# Shaping a minibinder against an efflux adaptor subunit

A tyrosine on one of the target's strands stands out at this site, with binder side chains gathered around it. The target is the periplasmic adaptor subunit of an RND efflux transporter from the Terrabacteria group, and our binder is a helical miniprotein of 78 residues.

Target sequence: MNRATWLTIALLGLGLALAGCGNQIASAAESPSRLEPVQGSNVQRVILTPEAVGRIGLQTAPVRQLPGAGDTVPLAAVIYLKDGTTWVYTVAGTRTYERQQVTIAQAAGDTATLKTGPPPGTAVVTTGAAELLGSEYGVAGGQ

Starting binder: DFFDEEDKKEIDEFLDKLLEKGGSNEFFGGNKESLLLFLFQQAFSQFHNRYIHTDDPEERKEKRKELFDFVEKRLEKQ

Co-folded model of the target and the binder:
Amino acid sequence: MNRATWLTIALLGLGLALAGCGNQIASAAESPSRLEPVQGSNVQRVILTPEAVGRIGLQTAPVRQLPGAGDTVPLAAVIYLKDGTTWVYTVAGTRTYERQQVTIAQAAGDTATLKTGPPPGTAVVTTGAAELLGSEYGVAGGQ
Amino acid sequence: DFFDEEDKKEIDEFLDKLLEKGGSNEFFGGNKESLLLFLFQQAFSQFHNRYIHTDDPEERKEKRKELFDFVEKRLEKQ
């Protein structure tokens, strides 16, 4: 009786406390993403929950420097904004991503050669980049 | 700069038209702009090699139409 009653009360108490807020504001803590402003920048960092990272299957790859060639990233990492600029999301912390502008020298197959961009070794998001873009712009637009 | 002035104009008009239709998904909820930007980025990633290597205005127009059809089709499945 004591252990089962204790667990039941704890679950009901926790559930009632969340429902007792009356608002659906508590569900905002379960949003898949939130934004963190970068002071002095138009870029906002995207912070994902562990569940969101797992759900989108987020993967990264390093910027590679190839002998006799320029720096490269997987083409899947390249983000295209409506103004025609190109970007990649870099890892800026624990489940935290920040886009950085790149310029593309050429694209062939699954690879983009950078004219400008982050230094070799920088981890850039490949799978999940489109989700990060939607998350950054959706909250910023308020619409 | 991958988008010329006609591309930017056509993309803006297309996205504005689709914003009136509505749509949602589990990840973005009811944020239509986020959903449309996500779908647009997925479409462009799929068509990137074909789109980036064409200078012919009529070929770019055809590829742009393919990209728009892709986005619209995906939105209808939401």

That tyrosine is target Y80. Every structure here is a computational prediction, and every outcome is calculated from the modelled interface rather than measured. We compare each variant with the reference, the best design so far, beginning with the starting binder.

## H48F

Binder H48, on helix 2, touches target L75 and Y80 and hydrogen-bonds to Y80. Replacing it with phenylalanine is predicted to impair binding severely. No reliable pose emerges, which suggests that a ring alone is insufficient and that histidine's hydrogen bond matters.

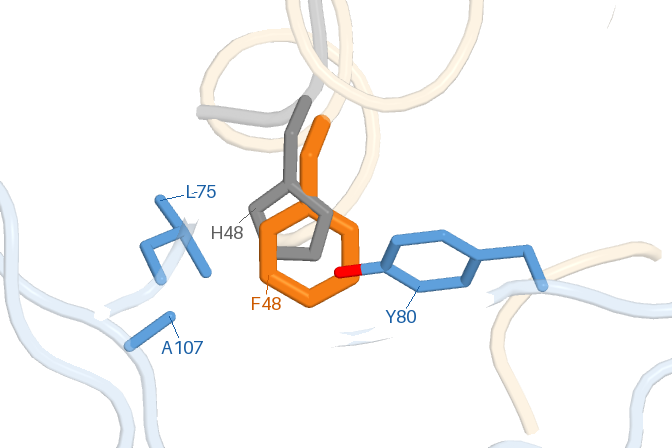
H48F laid onto the earlier pose near target L75, Y80 and A107, with the old side chain gray, the new one orange and target residues blue. Only one of the repeated predictions is pictured each time, with dashes for its possible hydrogen bonds; a bond that most other predictions lack is treated as absent in the text.

## F27P

Binder F27 reaches from a loop to target P32, I56 and E131. With proline there, computed binding goes down. The binder's placement becomes uncertain, perhaps because proline removes the aromatic surface and constrains the loop.

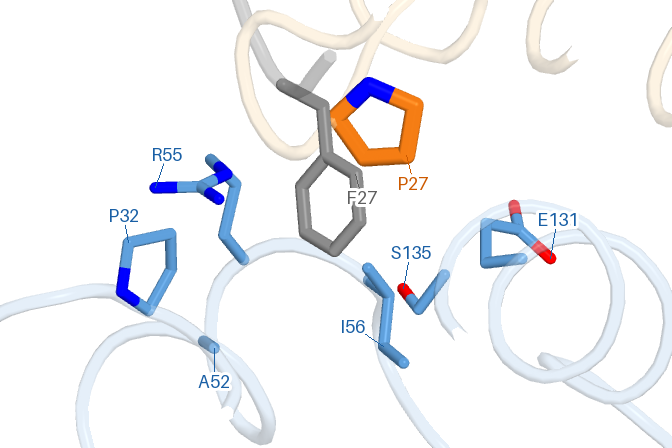
F27P with target P32, I56 and E131.

## F38S

On helix 2, binder F38 lies against target A130 and E131. The serine variant is a far poorer predicted binder. It has no dependable pose; presumably a small polar group cannot cover the surface that the ring buries.

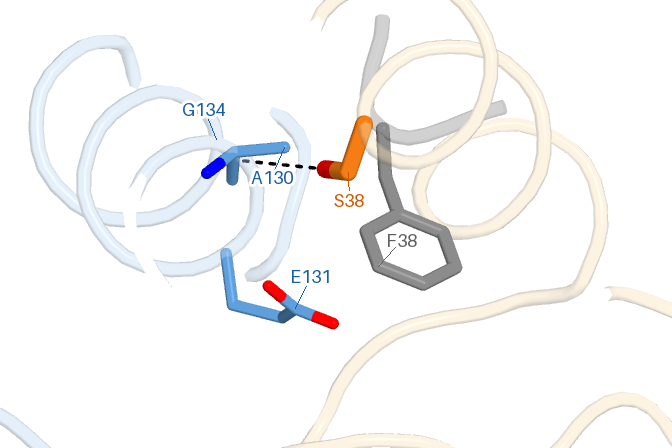
F38S with target A130, E131 and G134.

## F44L

Further along helix 2, binder F44 rests on target Y80. Substituting leucine is predicted to improve binding. L44 touches the same tyrosine, so the contacts alone don't explain the gain, though leucine may fit more comfortably or favor the helix. This variant becomes the reference.

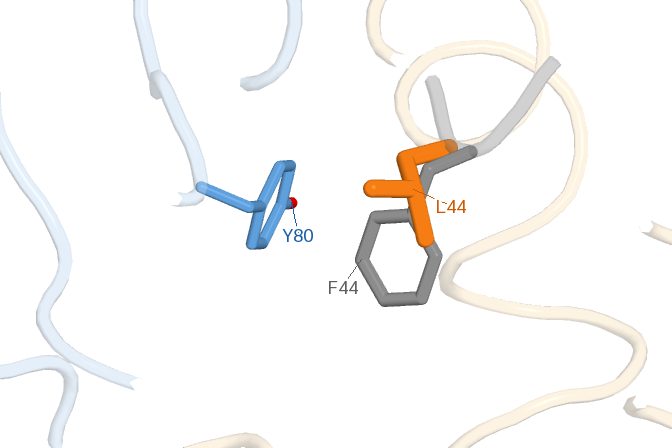
F44L beside target Y80.

## S34D

Binder S34, early in helix 2, contacts target G134 and hydrogen-bonds to its backbone. Aspartate here is computed to be strongly unfavorable. The complex cannot be modelled with confidence, and a larger, charged group probably sits badly so near the target's backbone carbonyls.

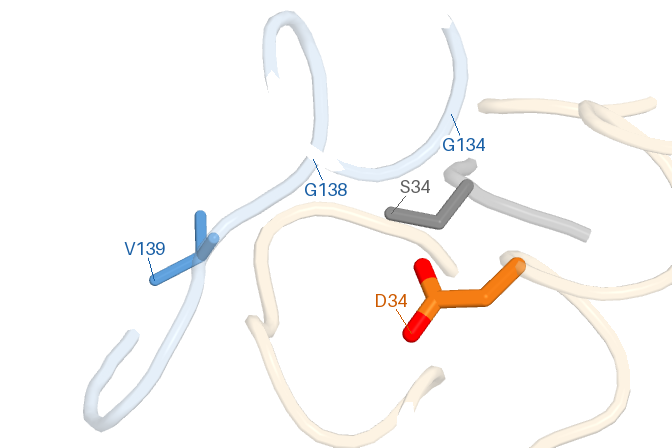
S34D laid onto the earlier pose, with target G134, G138 and V139.

## S34G

Now the same serine becomes glycine, giving up the hydroxyl that faces target G134. Computed binding goes up. G34 only grazes target G134 and G138, while binder N31 gains contact with G138 and binder F27 loses target A52. Room for a close approach seems more valuable than serine's hydrogen bond. We carry S34G forward with F44L.

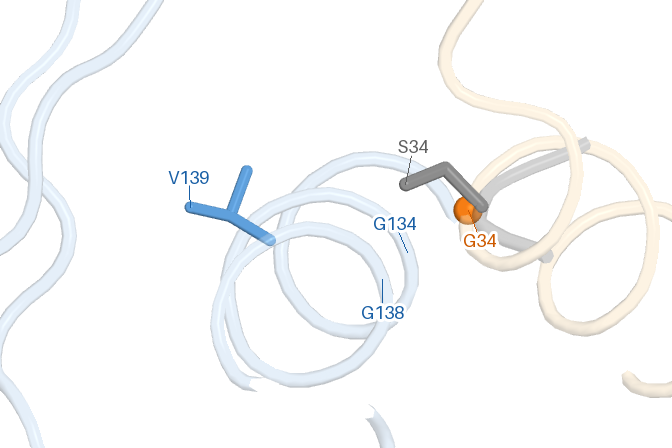
S34G with target G134, G138 and V139.

## F68E

Binder F68, on helix 3, has no persistent contact with the target. With glutamate in its place, the design is predicted to bind more weakly. E68 forms a salt bridge with target K82, but the pose shifts, and binder D1 and F2 lose contacts at target G84 and Y80, including the backbone hydrogen bond between F2 and G84. That N-terminal grip may be worth more than the new charge pair.

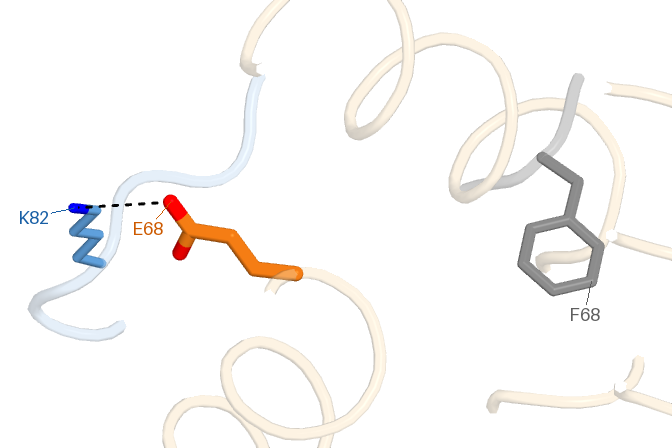
F68E beside target K82, with the old binder laid onto the new pose.

## Q41S

From the middle of helix 2, binder Q41 touches target I79, Y80, A130 and L133 and hydrogen-bonds to the Y80 backbone. Shortening it to serine is predicted to impair binding. S41 scarcely reaches those residues, and despite new contacts elsewhere, the N-terminal grip loosens. Glutamine's length is probably what brings a polar group to the strand.

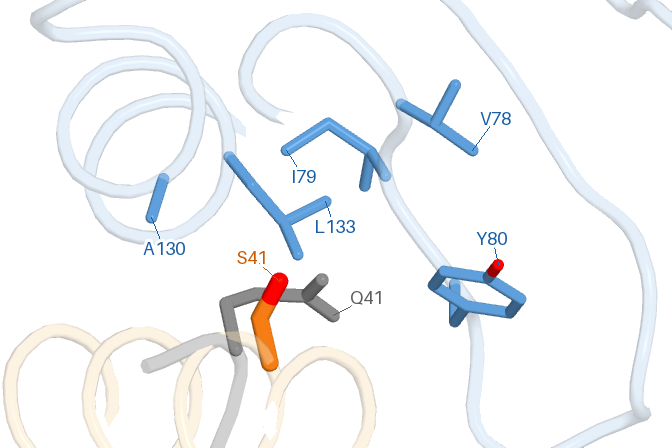
Q41S with target I79, Y80, A130 and L133.

## F3V

In the N-terminal loop, binder F3 leans on target K82 and G84. Valine makes this a poorer predicted binder. V3 only brushes target K82, D83 and G84, the pose moves, and G84 loses its contact with binder D1 and its hydrogen bond to F2. The large ring likely steadies this whole segment.

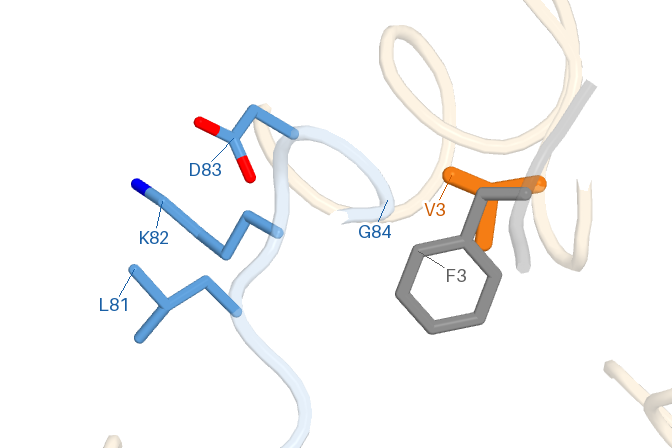
F3V with target K82, D83 and G84.

## F27V

We return to binder F27, against target P32, I56 and E131, and substitute valine. Computed binding falls sharply, and no trustworthy pose appears. As with proline, a compact nonpolar side chain seems unable to replace the ring.

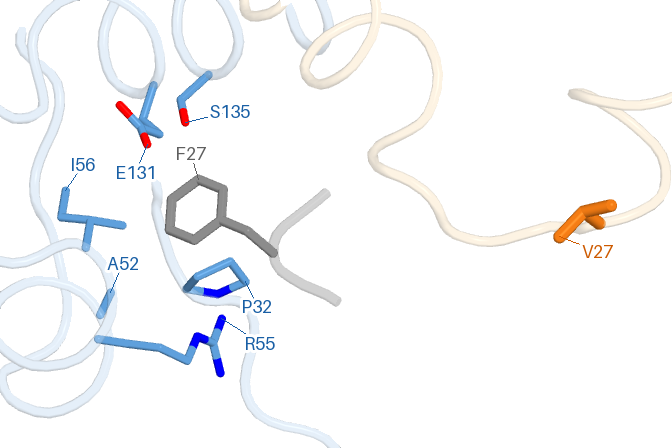
F27V laid onto the earlier pose, with target P32, I56 and E131.

## L37Y

Binder L37, on helix 2, meets target Y137. Changing it to tyrosine is computed to be favorable. Y37 keeps that contact and also reaches target K82, so the longer side chain may help by bridging the two. Binder F27 gains target A52 and R55, and binder Q41 hydrogen-bonds to the target's V78 backbone, although binder I11 and H48 lose target K82 and A107, respectively. L37Y joins the reference.

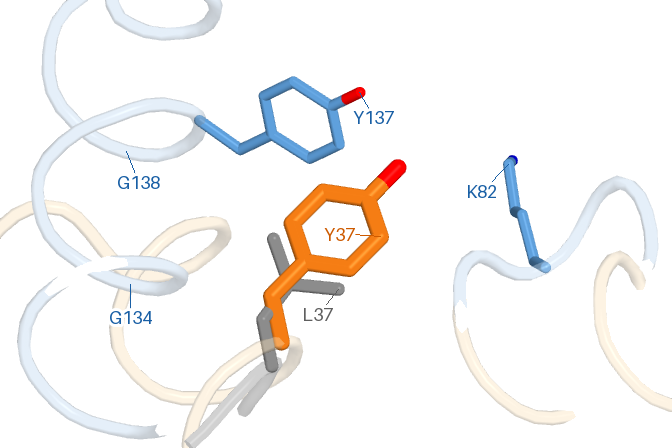
L37Y with target K82 and Y137.

## N31D

Binder N31, in a loop, touches target G138 and hydrogen-bonds to its backbone. The aspartate variant is predicted to bind more weakly. D31 touches target G138 and V139 and bonds to the V139 backbone instead, while the pose shifts and N-terminal contacts are lost. Aspartate's side chain cannot donate a hydrogen bond, which may force the rearrangement.

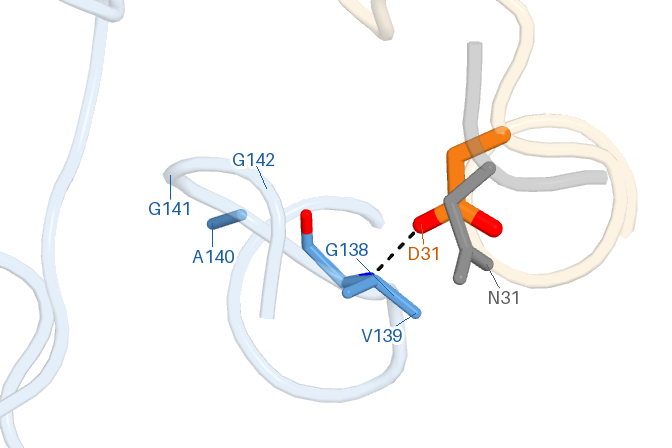
N31D with target G138 and V139.

## G23D

Binder G23 sits in a loop without a regular partner on the target. Introducing aspartate is predicted to impair binding greatly. D23 has no regular partner either, and binder H48 gains target A107, so the contacts don't explain the result. Perhaps the loop needs a backbone shape that glycine adopts easily.

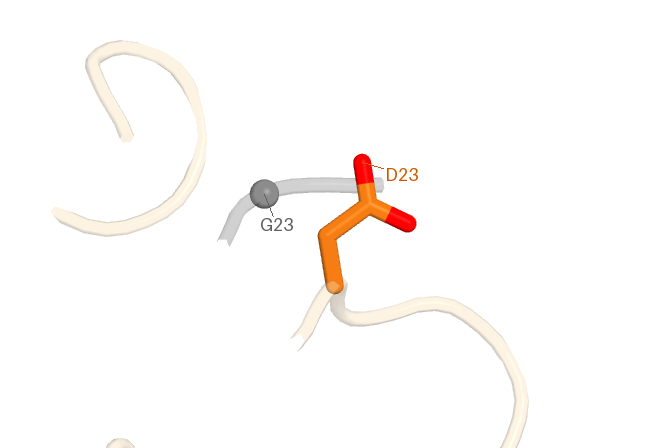
G23D, with no target residue close enough to draw.

## F27Y

Binder F27 now nestles among target P32, A52, R55, I56 and E131, and tyrosine adds just a hydroxyl. This substitution is computed to be highly unfavorable. No convincing pose is found; the largely nonpolar pocket may lack room or a partner for the hydroxyl. Together with proline and valine, this suggests a close fit to phenylalanine.

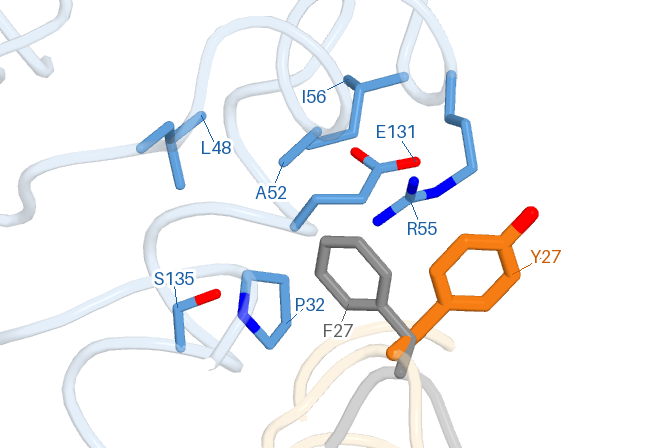
F27Y with target P32, A52, R55, I56 and E131.

## N49K

Late in helix 2, binder N49 contacts target A107 and hydrogen-bonds to the G109 backbone. With lysine, computed binding drops. K49 finds no lasting contact, the binder shifts, and its N-terminal grip slips. The short amide apparently suits this backbone better than a long, charged chain.

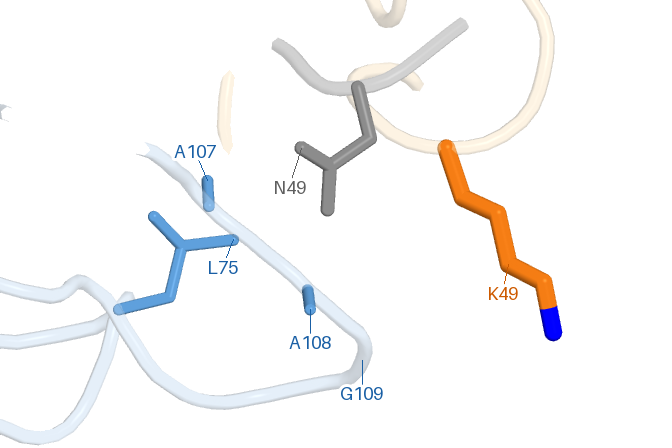
N49K with target A107, A108 and G109.

## E33T

Binder E33, near the start of helix 2, skims target G141 and G142. Threonine here gives a poorer predicted binder. T33 settles against target G138, but binder F27 loses target A52 and R55, and binder N49 loses its bond to target G109. A branched side chain here may disturb how the helix sits.

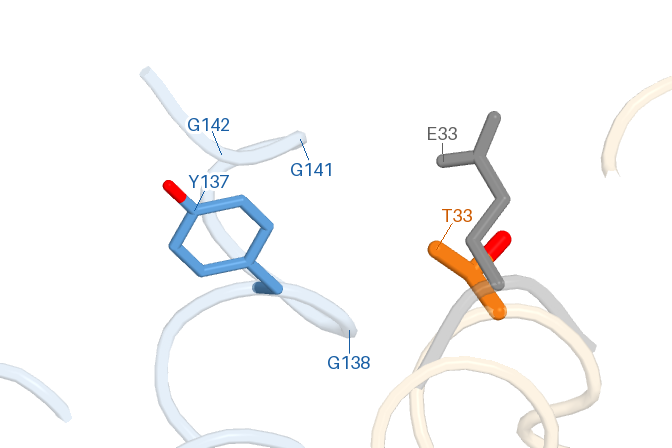
E33T with target G138, G141 and G142.

## K65D

Binder K65, on helix 3, makes no sustained target contact, and aspartate reverses its charge. The variant is predicted to bind much more weakly. D65 makes only glancing contact with target K82, the pose changes, and N-terminal contacts disappear. As with F68E, a negative charge on helix 3 may draw the binder toward K82 and out of position.

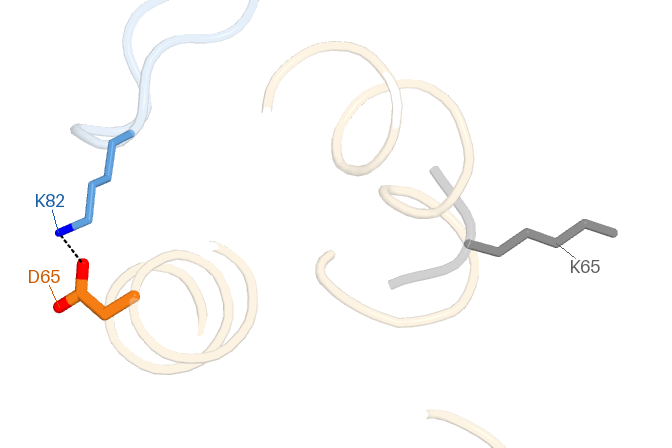
K65D beside target K82, with the old binder laid onto the new pose.

## F44L, S34G and L37Y together

The best design carries these three substitutions and is predicted to bind far more tightly than the start, with a confidently modelled interface.

Final binder: DFFDEEDKKEIDEFLDKLLEKGGSNEFFGGNKEGLLYFLFQQALSQFHNRYIHTDDPEERKEKRKELFDFVEKRLEKQ

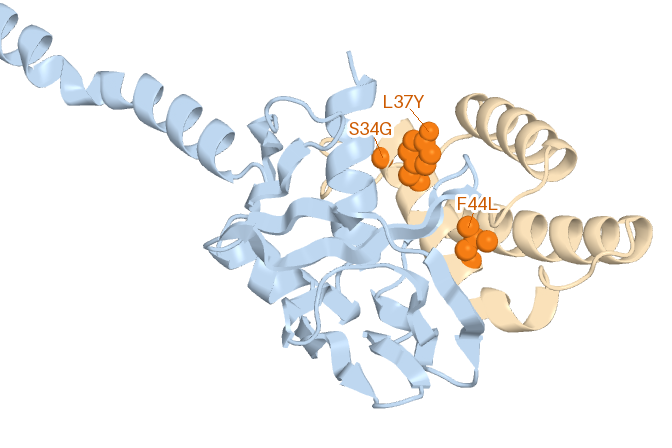
The final complex, with the target pale blue, the binder pale orange and the substitutions S34G, L37Y and F44L as orange spheres.

So what does this target want? Along binder helix 2, the predictions favor leucine at 44 and a hydrogen-bonding histidine at 48 against target Y80, with amides at 41 and 49 reaching the target's backbone. They favor large rings at 37 and 38, and glycine at 34, where the target's helix comes close. In the binder's loops, they prefer phenylalanine at 3 and 27, asparagine at 31 and glycine at 23.

They disfavor shrinking the anchors at 3, 27, 38 and 41, adding a hydroxyl to the ring at 27, and placing threonine at 33, lysine at 49 or acidic residues at 23, 31, 34, 65 or 68. They also favor preserving the backbone hydrogen bond between binder F2 and target G84: the variants seen to lose it are all poorer predicted binders, even when they gain contacts elsewhere.